Designing a minibinder against a Trypanosoma gamma-glutamylcyclotransferase

The target is glutathione-specific gamma-glutamylcyclotransferase from Trypanosoma.

Target sequence: MRAEKVTVSPAGEGAAPLFVFGYGSILWKQQFEYLRALPCCVHGYKRVFYQGSTDHRGVPARPGRVVTLLTCGDPEAWVGGVAFELPVEEEKREKILAQLDDRESGGYEREEVTLYDIKTHERLHLPPGAVCLCYRATEDNPEYLGEAKDEAIAEQILSCEGLSGPNSEYLFKLAEALRKLESADQHVFAVETAALHIMKAQNVPE

Starting minibinder: MRERISAEELLEYGESLGVRNYYQIVGYYAVKFGFLSISEYEEIADDKEAVLDFLRTLSDDELQAIFDIIKERASR

Co-folded model of the target and the binder:
Amino acid sequence: MRAEKVTVSPAGEGAAPLFVFGYGSILWKQQFEYLRALPCCVHGYKRVFYQGSTDHRGVPARPGRVVTLLTCGDPEAWVGGVAFELPVEEEKREKILAQLDDRESGGYEREEVTLYDIKTHERLHLPPGAVCLCYRATEDNPEYLGEAKDEAIAEQILSCEGLSGPNSEYLFKLAEALRKLESADQHVFAVETAALHIMKAQNVPE
Amino acid sequence: MRERISAEELLEYGESLGVRNYYQIVGYYAVKFGFLSISEYEEIADDKEAVLDFLRTLSDDELQAIFDIIKERASR
């Protein structure tokens, strides 16, 4: 009864491993199939709440703030995150990449990144042909809001909401994910601290 | 497929999401689709009734396109 005519492809017929580096909402909300999650970091970048969100975490008149990666001149700067290995099947990869391209259609662009061990910071030597993609928005993005003081960013985050819910949920989920990774991130935790301070001050009776 | 959404129903969807000023998101997607210029949007964006009046000028297909993308974004 069982038709088991299986044409088994050679071990190398699957494409070389393909990863997507998550540093923002992908850390807790992947919404795609993956084979494994590899804690890691990238160097030469900083994670910053300088990107605007006019639909997911805010509205056009009151955009929220979400993170992007900016290149920076300090080669020892680094960002902790997770590399998610995509399925080996080409059709699944194409579907996942199309979903990510659409999810990041607000001006995030794909680029290749080098992965480092999150604890030792030694370069990870992936199998030959392996690639890790990263989606980031640059300063040229039409919704880029730019630098602001951590307290101003926190005030904005606490006052914005969009299709995905309050912008504060994004902030606190990101900070929680980074704590689970045991990843240092001065900017994210400074913004979280500022937000918690503001919330305590707002709870004081008038 | 046979679902037709009115301009009113499109705006009411955002109330179920709890998004204050949701009509601004709807209008902005009209800009992204080319149904409304950015300068026209800026004139009406803060006025829910003006956005509604604009949406009433759109075809069923145009309204559906906006609704479909918003549903997709909200589910992510």
């Amino acid at each position: 009864m069982r038709a088991e005519k299986v044409t088994v492809s050679p071990a190398g017929e699957g494409a070389a491993p393909l990863f997507v580096f998550g540093y923002g909402s992908i850390l807790w909300k992947q919404q795609f199939e993956y084979l494994r999650a590899l804690p890691c970091c990238v160097h030469g970048y900083k994670r910053v709440f300088y990107q605007g969100s006019t639909d997911h975490r805010g509205v056009p008149a009151r955009p929220g703030r979400v993170v992007t990666l900016l290149t920076c001149g300090d080669p020892e700067a680094w960002v902790g995150g997770v590399a998610f290995e995509l399925p080996v099947e080409e059709e699944k990869r194409e579907k996942i990449l199309a979903q990510l391209d659409d999810r990041e259609s607000g001006g995030y662009e794909r680029e290749e990144v080098t992965l480092y061990d999150i604890k030792t910071h030694e370069r990870l030597h992936l199998p030959p042909g392996a690639v890790c993609l990263c989606y980031r928005a640059t300063e040229d993005n039409p919704e880029y809001l730019g630098e602001a003081k951590d307290e101003a960013i926190a005030e904005q985050i606490l006052s914005c909401e969009g299709l995905s819910g309050p912008n504060s949920e994004y902030l606190f989920k990101l900070a929680e994910a980074l704590r689970k990774l045991e990843s240092a991130d001065q900017h994210v935790f400074a913004v979280e601290t500022a937000a918690l301070h503001i919330m305590k001050a707002q709870n004081v009776p008038e | 497929m046979r679902e037709r959404i009115s301009a009113e129903e499109l705006l009411e969807y955002g109330e179920s999401l709890g998004v204050r000023n949701y009509y601004q998101i709807v209008g902005y997607y009209a800009v992204k689709f080319g149904f409304l210029s950015i300068s026209e949007y800026e004139e009406i964006a803060d006025d829910k009734e003006a956005v509604l009046d604009f949406l009433r000028t759109l075809s069923d297909d145009e309204l559906q396109a906006i609704f479909d993308i918003i549903k997709e974004r909200a589910s992510r």

Nothing here is measured, and every structure and outcome is a computer prediction.

What does V19I/R73Q/R76D do to the starting design, our first parent? Predicted binding is weaker. In the parent, binder Val19 rests against target Gly162, while binder Arg73 and Arg76 form salt bridges with target Asp55 and Asp102, respectively. The model cannot place this candidate reliably. Removing positive charges and adding a negative one near these aspartates may be costly, but no edit is isolated, and none is kept.

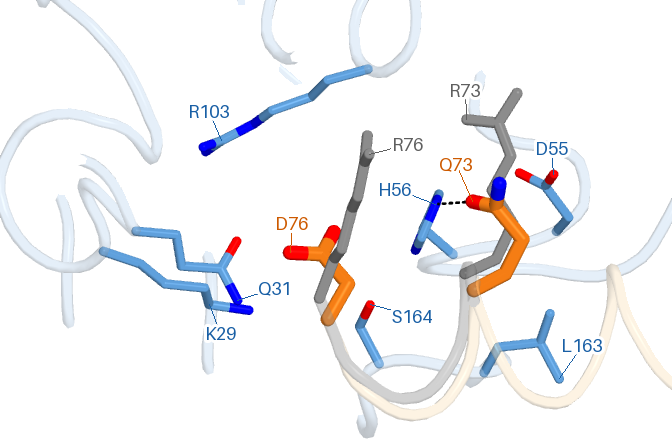
R76D and R73Q near target Lys29, Asp55 and His56, with old side chains in gray, new ones in orange and target residues in blue. Dashes in these pictures mark polar contacts in a single prediction; the discussion ignores those that don't recur across predictions.

How does R76Q fare? It is predicted to bind far more tightly and becomes the parent. At the binder's C-terminus, Arg76 has a salt bridge to target Asp102 and a hydrogen bond to the backbone of target Gln99. Gln76 trades these for hydrogen bonds to target His56 and Asp102 and contact with target Arg103, keeping its backbone bond to target Lys29. A neutral amide plausibly suits these mixed charges better than another positive group.

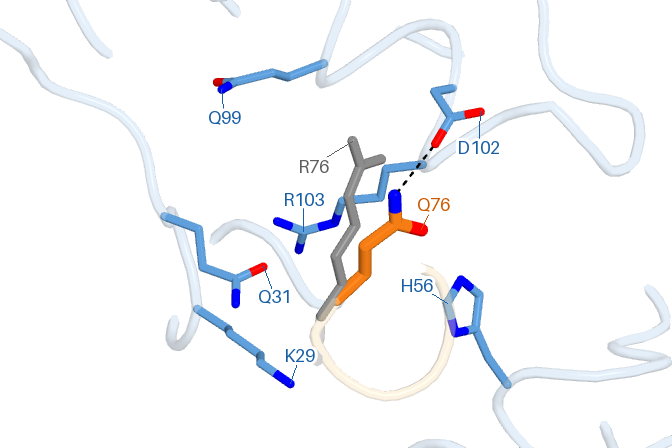
R76Q with target Lys29, His56, Gln99, Asp102 and Arg103.

What about N21Y, in the loop before the binder's second helix? The calculation favors it, and it is carried forward. Binder Asn21 only grazes target Val59, whereas Tyr21 lies against both Val59 and Arg62. The added ring surface apparently outweighs the loss of a hydrogen bond elsewhere, from binder Arg73 to the backbone of target Arg103.

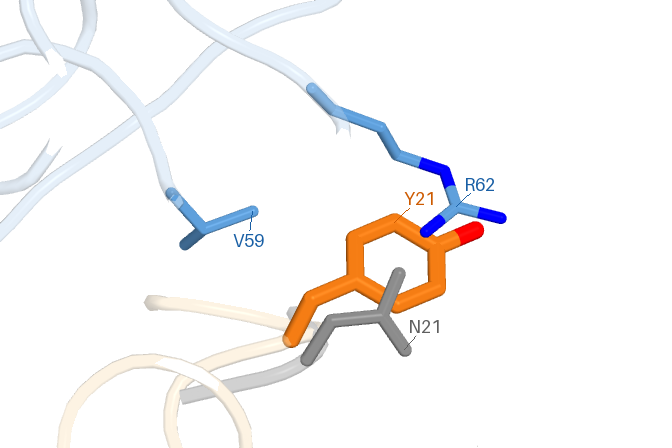
N21Y with target Val59 and Arg62.

What comes of I25V/I70V/E72D, which shortens each side chain by a carbon? By the model, this candidate is much less likely to bind, so the parent stays. Binder Ile25, in the second helix, touches target Asp55, Val59 and Leu163. In the fifth helix, binder Ile70 also meets Leu163, and binder Glu72 sits near the like charge of target Asp102. No dependable complex emerges. Thinner hydrophobic packing around Leu163 is one possible cause, though the edits cannot be separated.

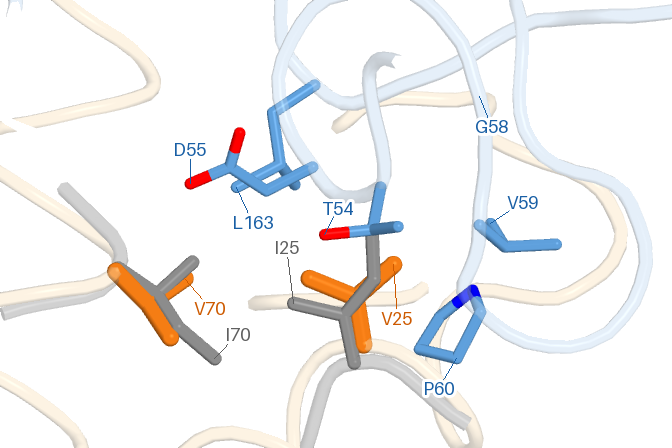
I25V and I70V with target Asp55, Val59 and Leu163.

And Y41F, in the binder's third helix? The score is essentially unchanged, and the edit is not kept. Binder Tyr41 brushes target Pro60, and Phe41 settles more fully against it. Binder Gln24 also gains contact with target Pro60 and Ala61, and binder Tyr28 hydrogen-bonds to target Glu143. These additions bring no clear benefit, and the hydroxyl at position 41 seems dispensable.

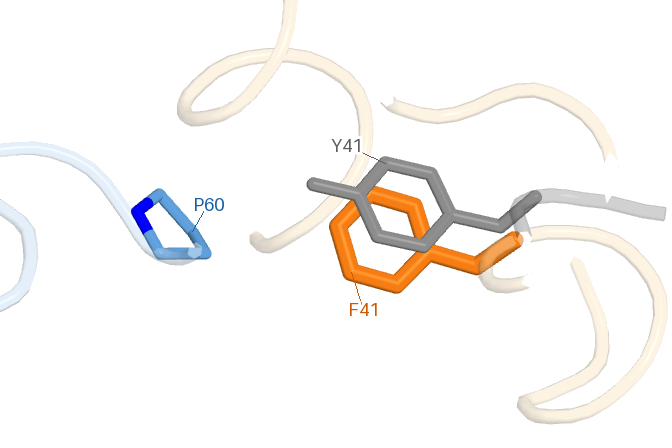
Y41F beside target Pro60.

Where does Y21F/Q24Y land? It is inferior by the score and is dropped. Binder Phe21 covers target Val59 and Arg62 as Tyr21 does. In the second helix, binder Tyr24 touches target Val59 and Ala61 but lacks the hydrogen bond from Gln24 to the Ala61 backbone. Either that bond or the missing hydroxyl at position 21 could account for the decline.

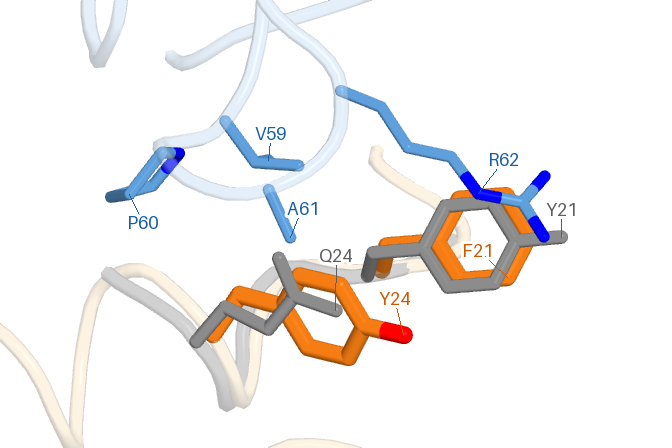
Q24Y and Y21F with target Val59, Pro60, Ala61 and Arg62.

What happens with V19P/Y29L? The calculation strongly disfavors the pair, and the parent stands. Binder Val19 nestles against target Glu161 and Gly162, and binder Tyr29 hydrogen-bonds to target Asp55. The candidate's position on the target is uncertain. Proline restricts the loop backbone and leucine cannot make the tyrosine's bond, so either may contribute.

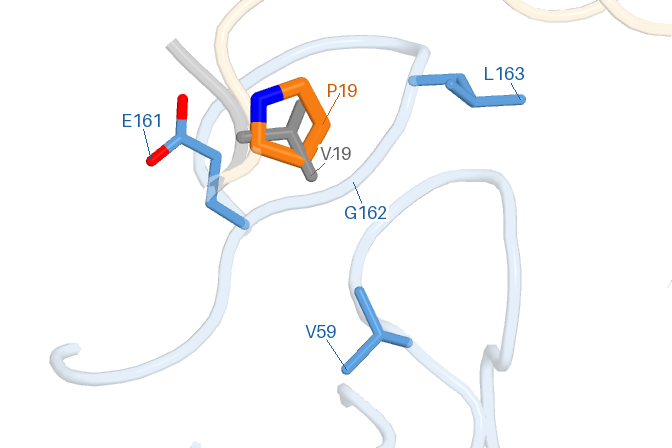
V19P near target Glu161, Gly162 and Leu163.

What is the effect of I38Q/S75R? Predicted binding is stronger, and both edits enter the parent. Binder position 38, in the third helix, has no consistent target contact before or after. Binder Arg75, near the C-terminus, keeps the backbone hydrogen bond that Ser75 makes to target Gln31. Binder Arg73 regains its bond to the backbone of target Arg103, which may help, but the edited side chains offer no direct explanation.

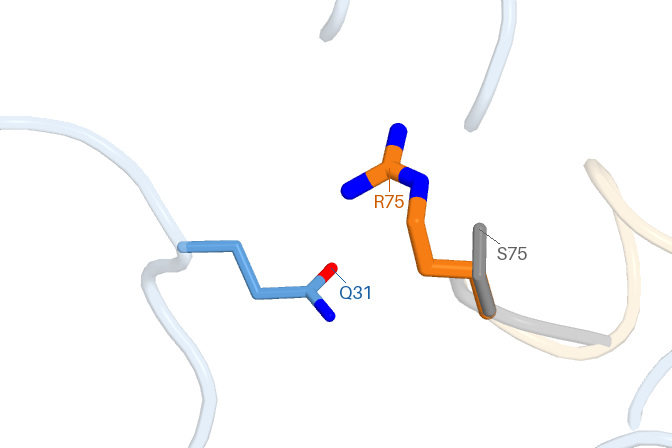
S75R beside target Gln31.

How does the loop edit V19T perform? It is predicted to bind far more weakly and is discarded. Binder Thr19 stays against target Gly162 and adds a hydrogen bond to its backbone, but loses valine's contact with target Glu161. Next door, binder Arg20 loses its bond to the backbone of target Ser159. Threonine is about valine's size, so its polar hydroxyl may be shifting the loop.

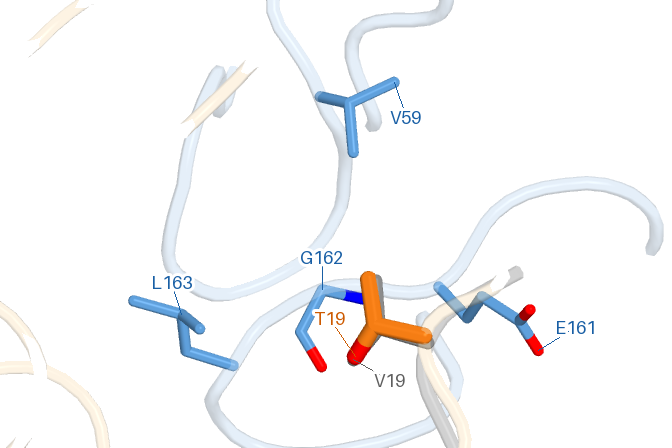
V19T with target Glu161, Gly162 and Leu163.

What does the model make of Q24Y/I25K/R73F? This candidate is much less likely to bind, and no edit is kept. In the parent, binder Gln24 bonds to the backbone of target Ala61, and binder Ile25 fills space between target Asp55, Val59 and Leu163. Binder Arg73 pairs with Asp55 and hydrogen-bonds to target His56 and the backbones of Asp102 and Arg103. The new arrangement is unresolved. Lysine puts a charge into largely greasy surroundings and phenylalanine cannot replace arginine's polar bonds, so both are suspects.

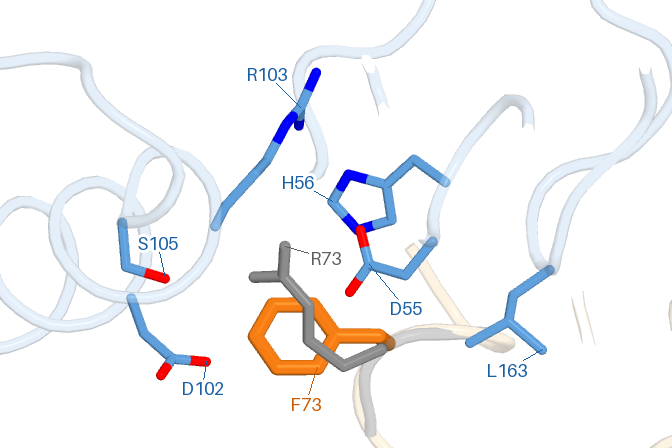
R73F, overlaid on the parent's pose, with target Asp55, His56, Asp102 and Arg103.

What about I25Y by itself? It is far inferior by the score, so binder Ile25 stays. With tyrosine in place of the isoleucine that meets target Asp55, Val59 and Leu163, the model finds no trustworthy placement. The ring is probably too bulky or the wrong shape. Together with the candidates carrying valine and lysine here, this suggests a site closely fitted to isoleucine.

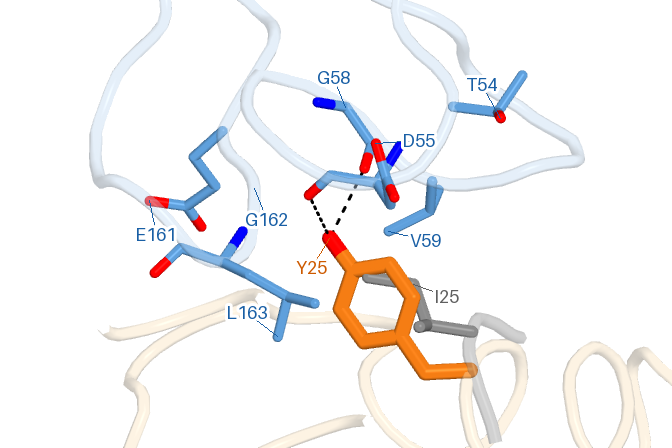
I25Y with target Asp55, Val59, Gly162 and Leu163.

How does Q76H compare with the parent? Predicted binding is much weaker, and glutamine is retained. Binder His76 touches target His56, keeps the backbone bond to target Lys29, and adds hydrogen bonds to target Gln31 and Ser164. However, it gives up glutamine's bonds to target His56 and Asp102 and its contact with Arg103, and binder Arg73 loses its bond to the Arg103 backbone. The rigid ring seems unable to reach the flexible amide's partners.

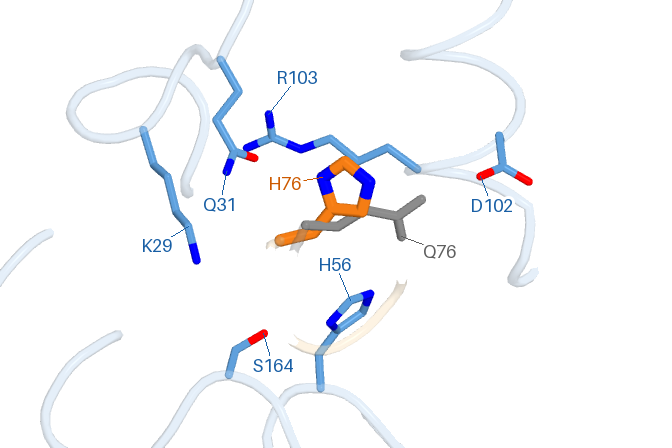
Q76H with target Lys29, Gln31, His56, Asp102, Arg103 and Ser164.

What follows from E62Q, in the binder's fifth helix? The prediction hardly moves, and the parent is unchanged. Neither Glu62 nor Gln62 makes lasting contact with the target, which probably explains why removing this charge matters so little.

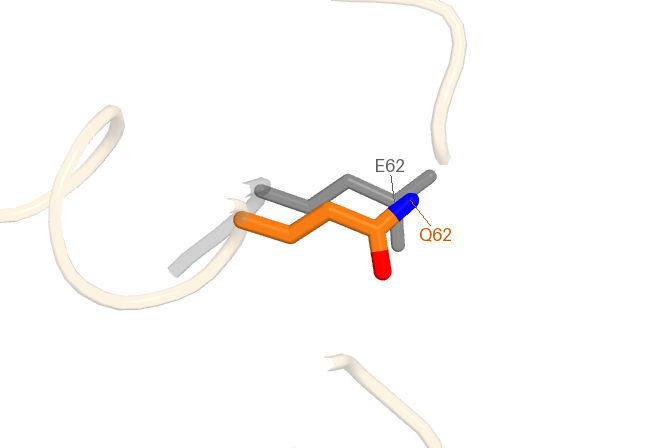
E62Q, with no target residue near enough to show.

What does Q24Y do alone? It scores about level with the parent and is not adopted. Binder Tyr24 touches target Val59 and Ala61, giving up glutamine's contact with target Pro60 and its bond to the Ala61 backbone. That bond therefore looks replaceable. This points toward Y21F as the cost in Y21F/Q24Y, although the parent has changed since then.

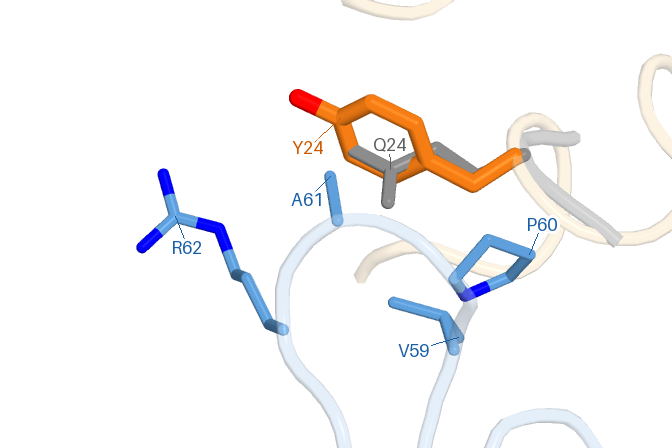
Q24Y with target Val59, Pro60, Ala61 and Arg62.

And V19I alone? The calculation disfavors it heavily, leaving binder Val19 in place. Valine touches target Glu161 and Gly162, while isoleucine touches Gly162 and Leu163. As with threonine, the Glu161 contact disappears. Since both a more polar and a slightly larger side chain fare badly, this loop position seems to need valine's size as well as its nonpolar character.

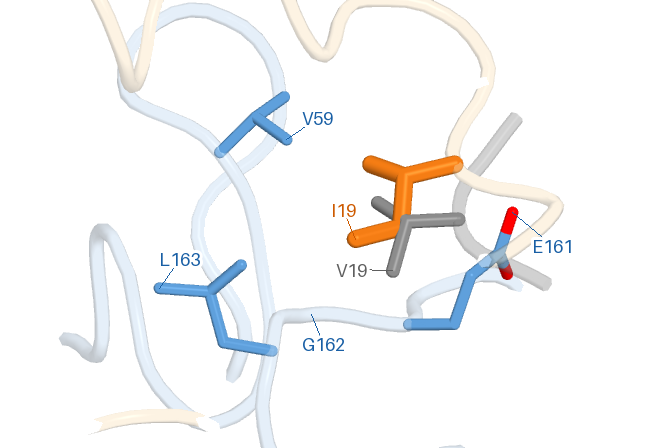
V19I with target Glu161, Gly162 and Leu163.

What happens when Q76R restores the starting residue? The candidate is predicted to bind more weakly, so Gln76 stays. Binder Arg76 recovers the salt bridge to target Asp102 and adds a backbone bond to target Ser164, but loses glutamine's contacts with target His56 and Arg103. Binder Arg73 gains a bond to His56 and loses the one to the Arg103 backbone. Again, a salt bridge appears to be worth less here than glutamine's fit.

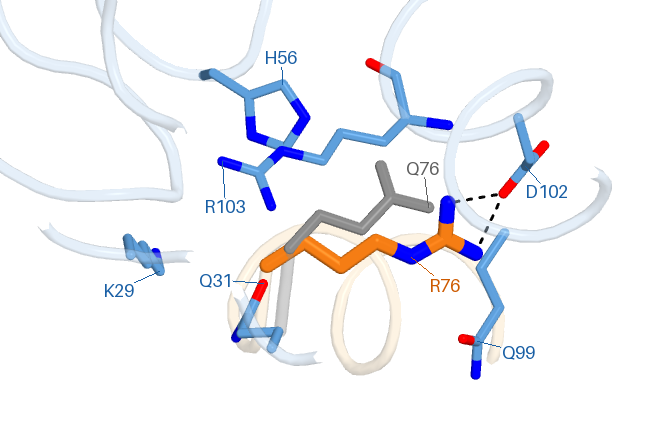
Q76R with target Lys29, His56, Asp102 and Arg103.

How does Y21E/S39E/I66V turn out? It is superior by the score, and all its edits are carried forward. Binder Glu21 replaces tyrosine's contacts with target Val59 and Arg62 with a salt bridge to Arg62. Binder positions 39 and 66 have no regular target contact before or after, while binder Gln76 now also leans against target His56. The new charge pair is an attractive explanation, but no candidate tests it alone.

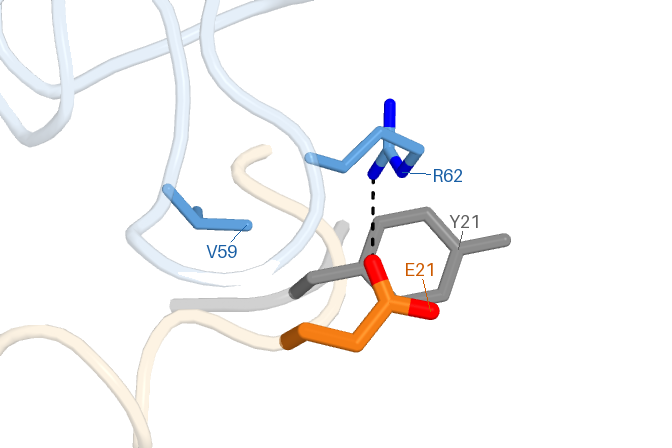
Y21E with target Val59 and Arg62.

What about G18I, just ahead of binder Val19? By the model, it is far less likely to bind, and glycine is kept. Both residues only skim target Glu161. Binder Leu17 gains contact with target Leu163 and binder Val19 with target Glu161, so the contacts do not explain the drop. Perhaps the loop needs a backbone shape that glycine adopts easily and isoleucine resists.

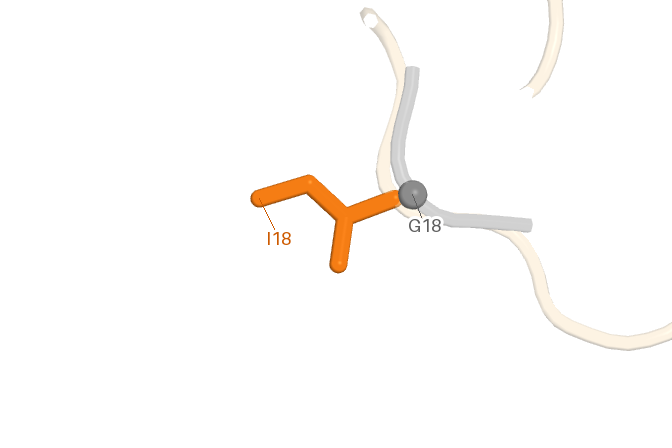
G18I, with no target residue close enough to appear.

The best design overall combines N21E, I38Q, S39E, I66V, S75R and R76Q. It is predicted to bind far more tightly than the starting design, with a confidently modelled interface.

Final minibinder: MRERISAEELLEYGESLGVREYYQIVGYYAVKFGFLSQEEYEEIADDKEAVLDFLRTLSDDELQAVFDIIKERARQ

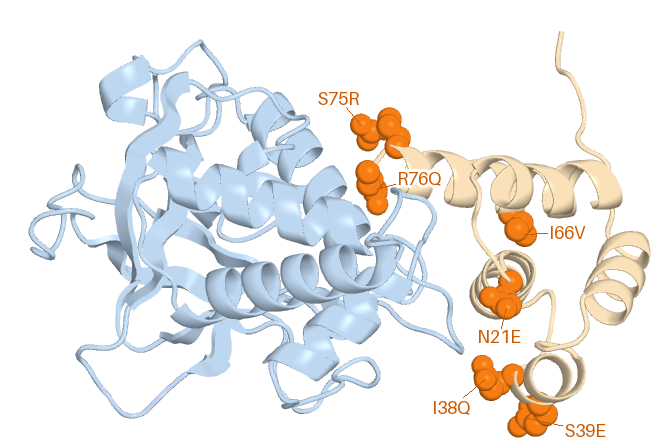
The final complex, with the target in pale blue, the binder in pale orange and side chains that differ from the start as orange spheres.

The predictions favor a binder that surrounds target Leu163 with nonpolar surface, supplied here by binder Tyr22, Ile25, Ile70 and Ala74. Position 25, which also meets target Val59, does best as isoleucine. Beside target Glu161 and Gly162, the model prefers binder Gly18 and Val19, followed by an Arg20 that pairs with Glu161.

On the polar side, the clearest preference is for glutamine at binder position 76, bridging target His56 and Asp102. Binder Arg73 and Tyr29 hold target Asp55, though neither is edited alone. Near target Arg62, binder position 21 does well with tyrosine, and better with glutamate when S39E and I66V accompany it. Binder positions 24, 41 and 62 tolerate the substitutions tried.

The calculations argue against isoleucine at binder position 18, a larger or polar residue at 19, an aromatic ring at 25, and histidine or arginine at 76. They also suggest that a new hydrogen bond or salt bridge is a poor trade if it disturbs the fit of its neighbors.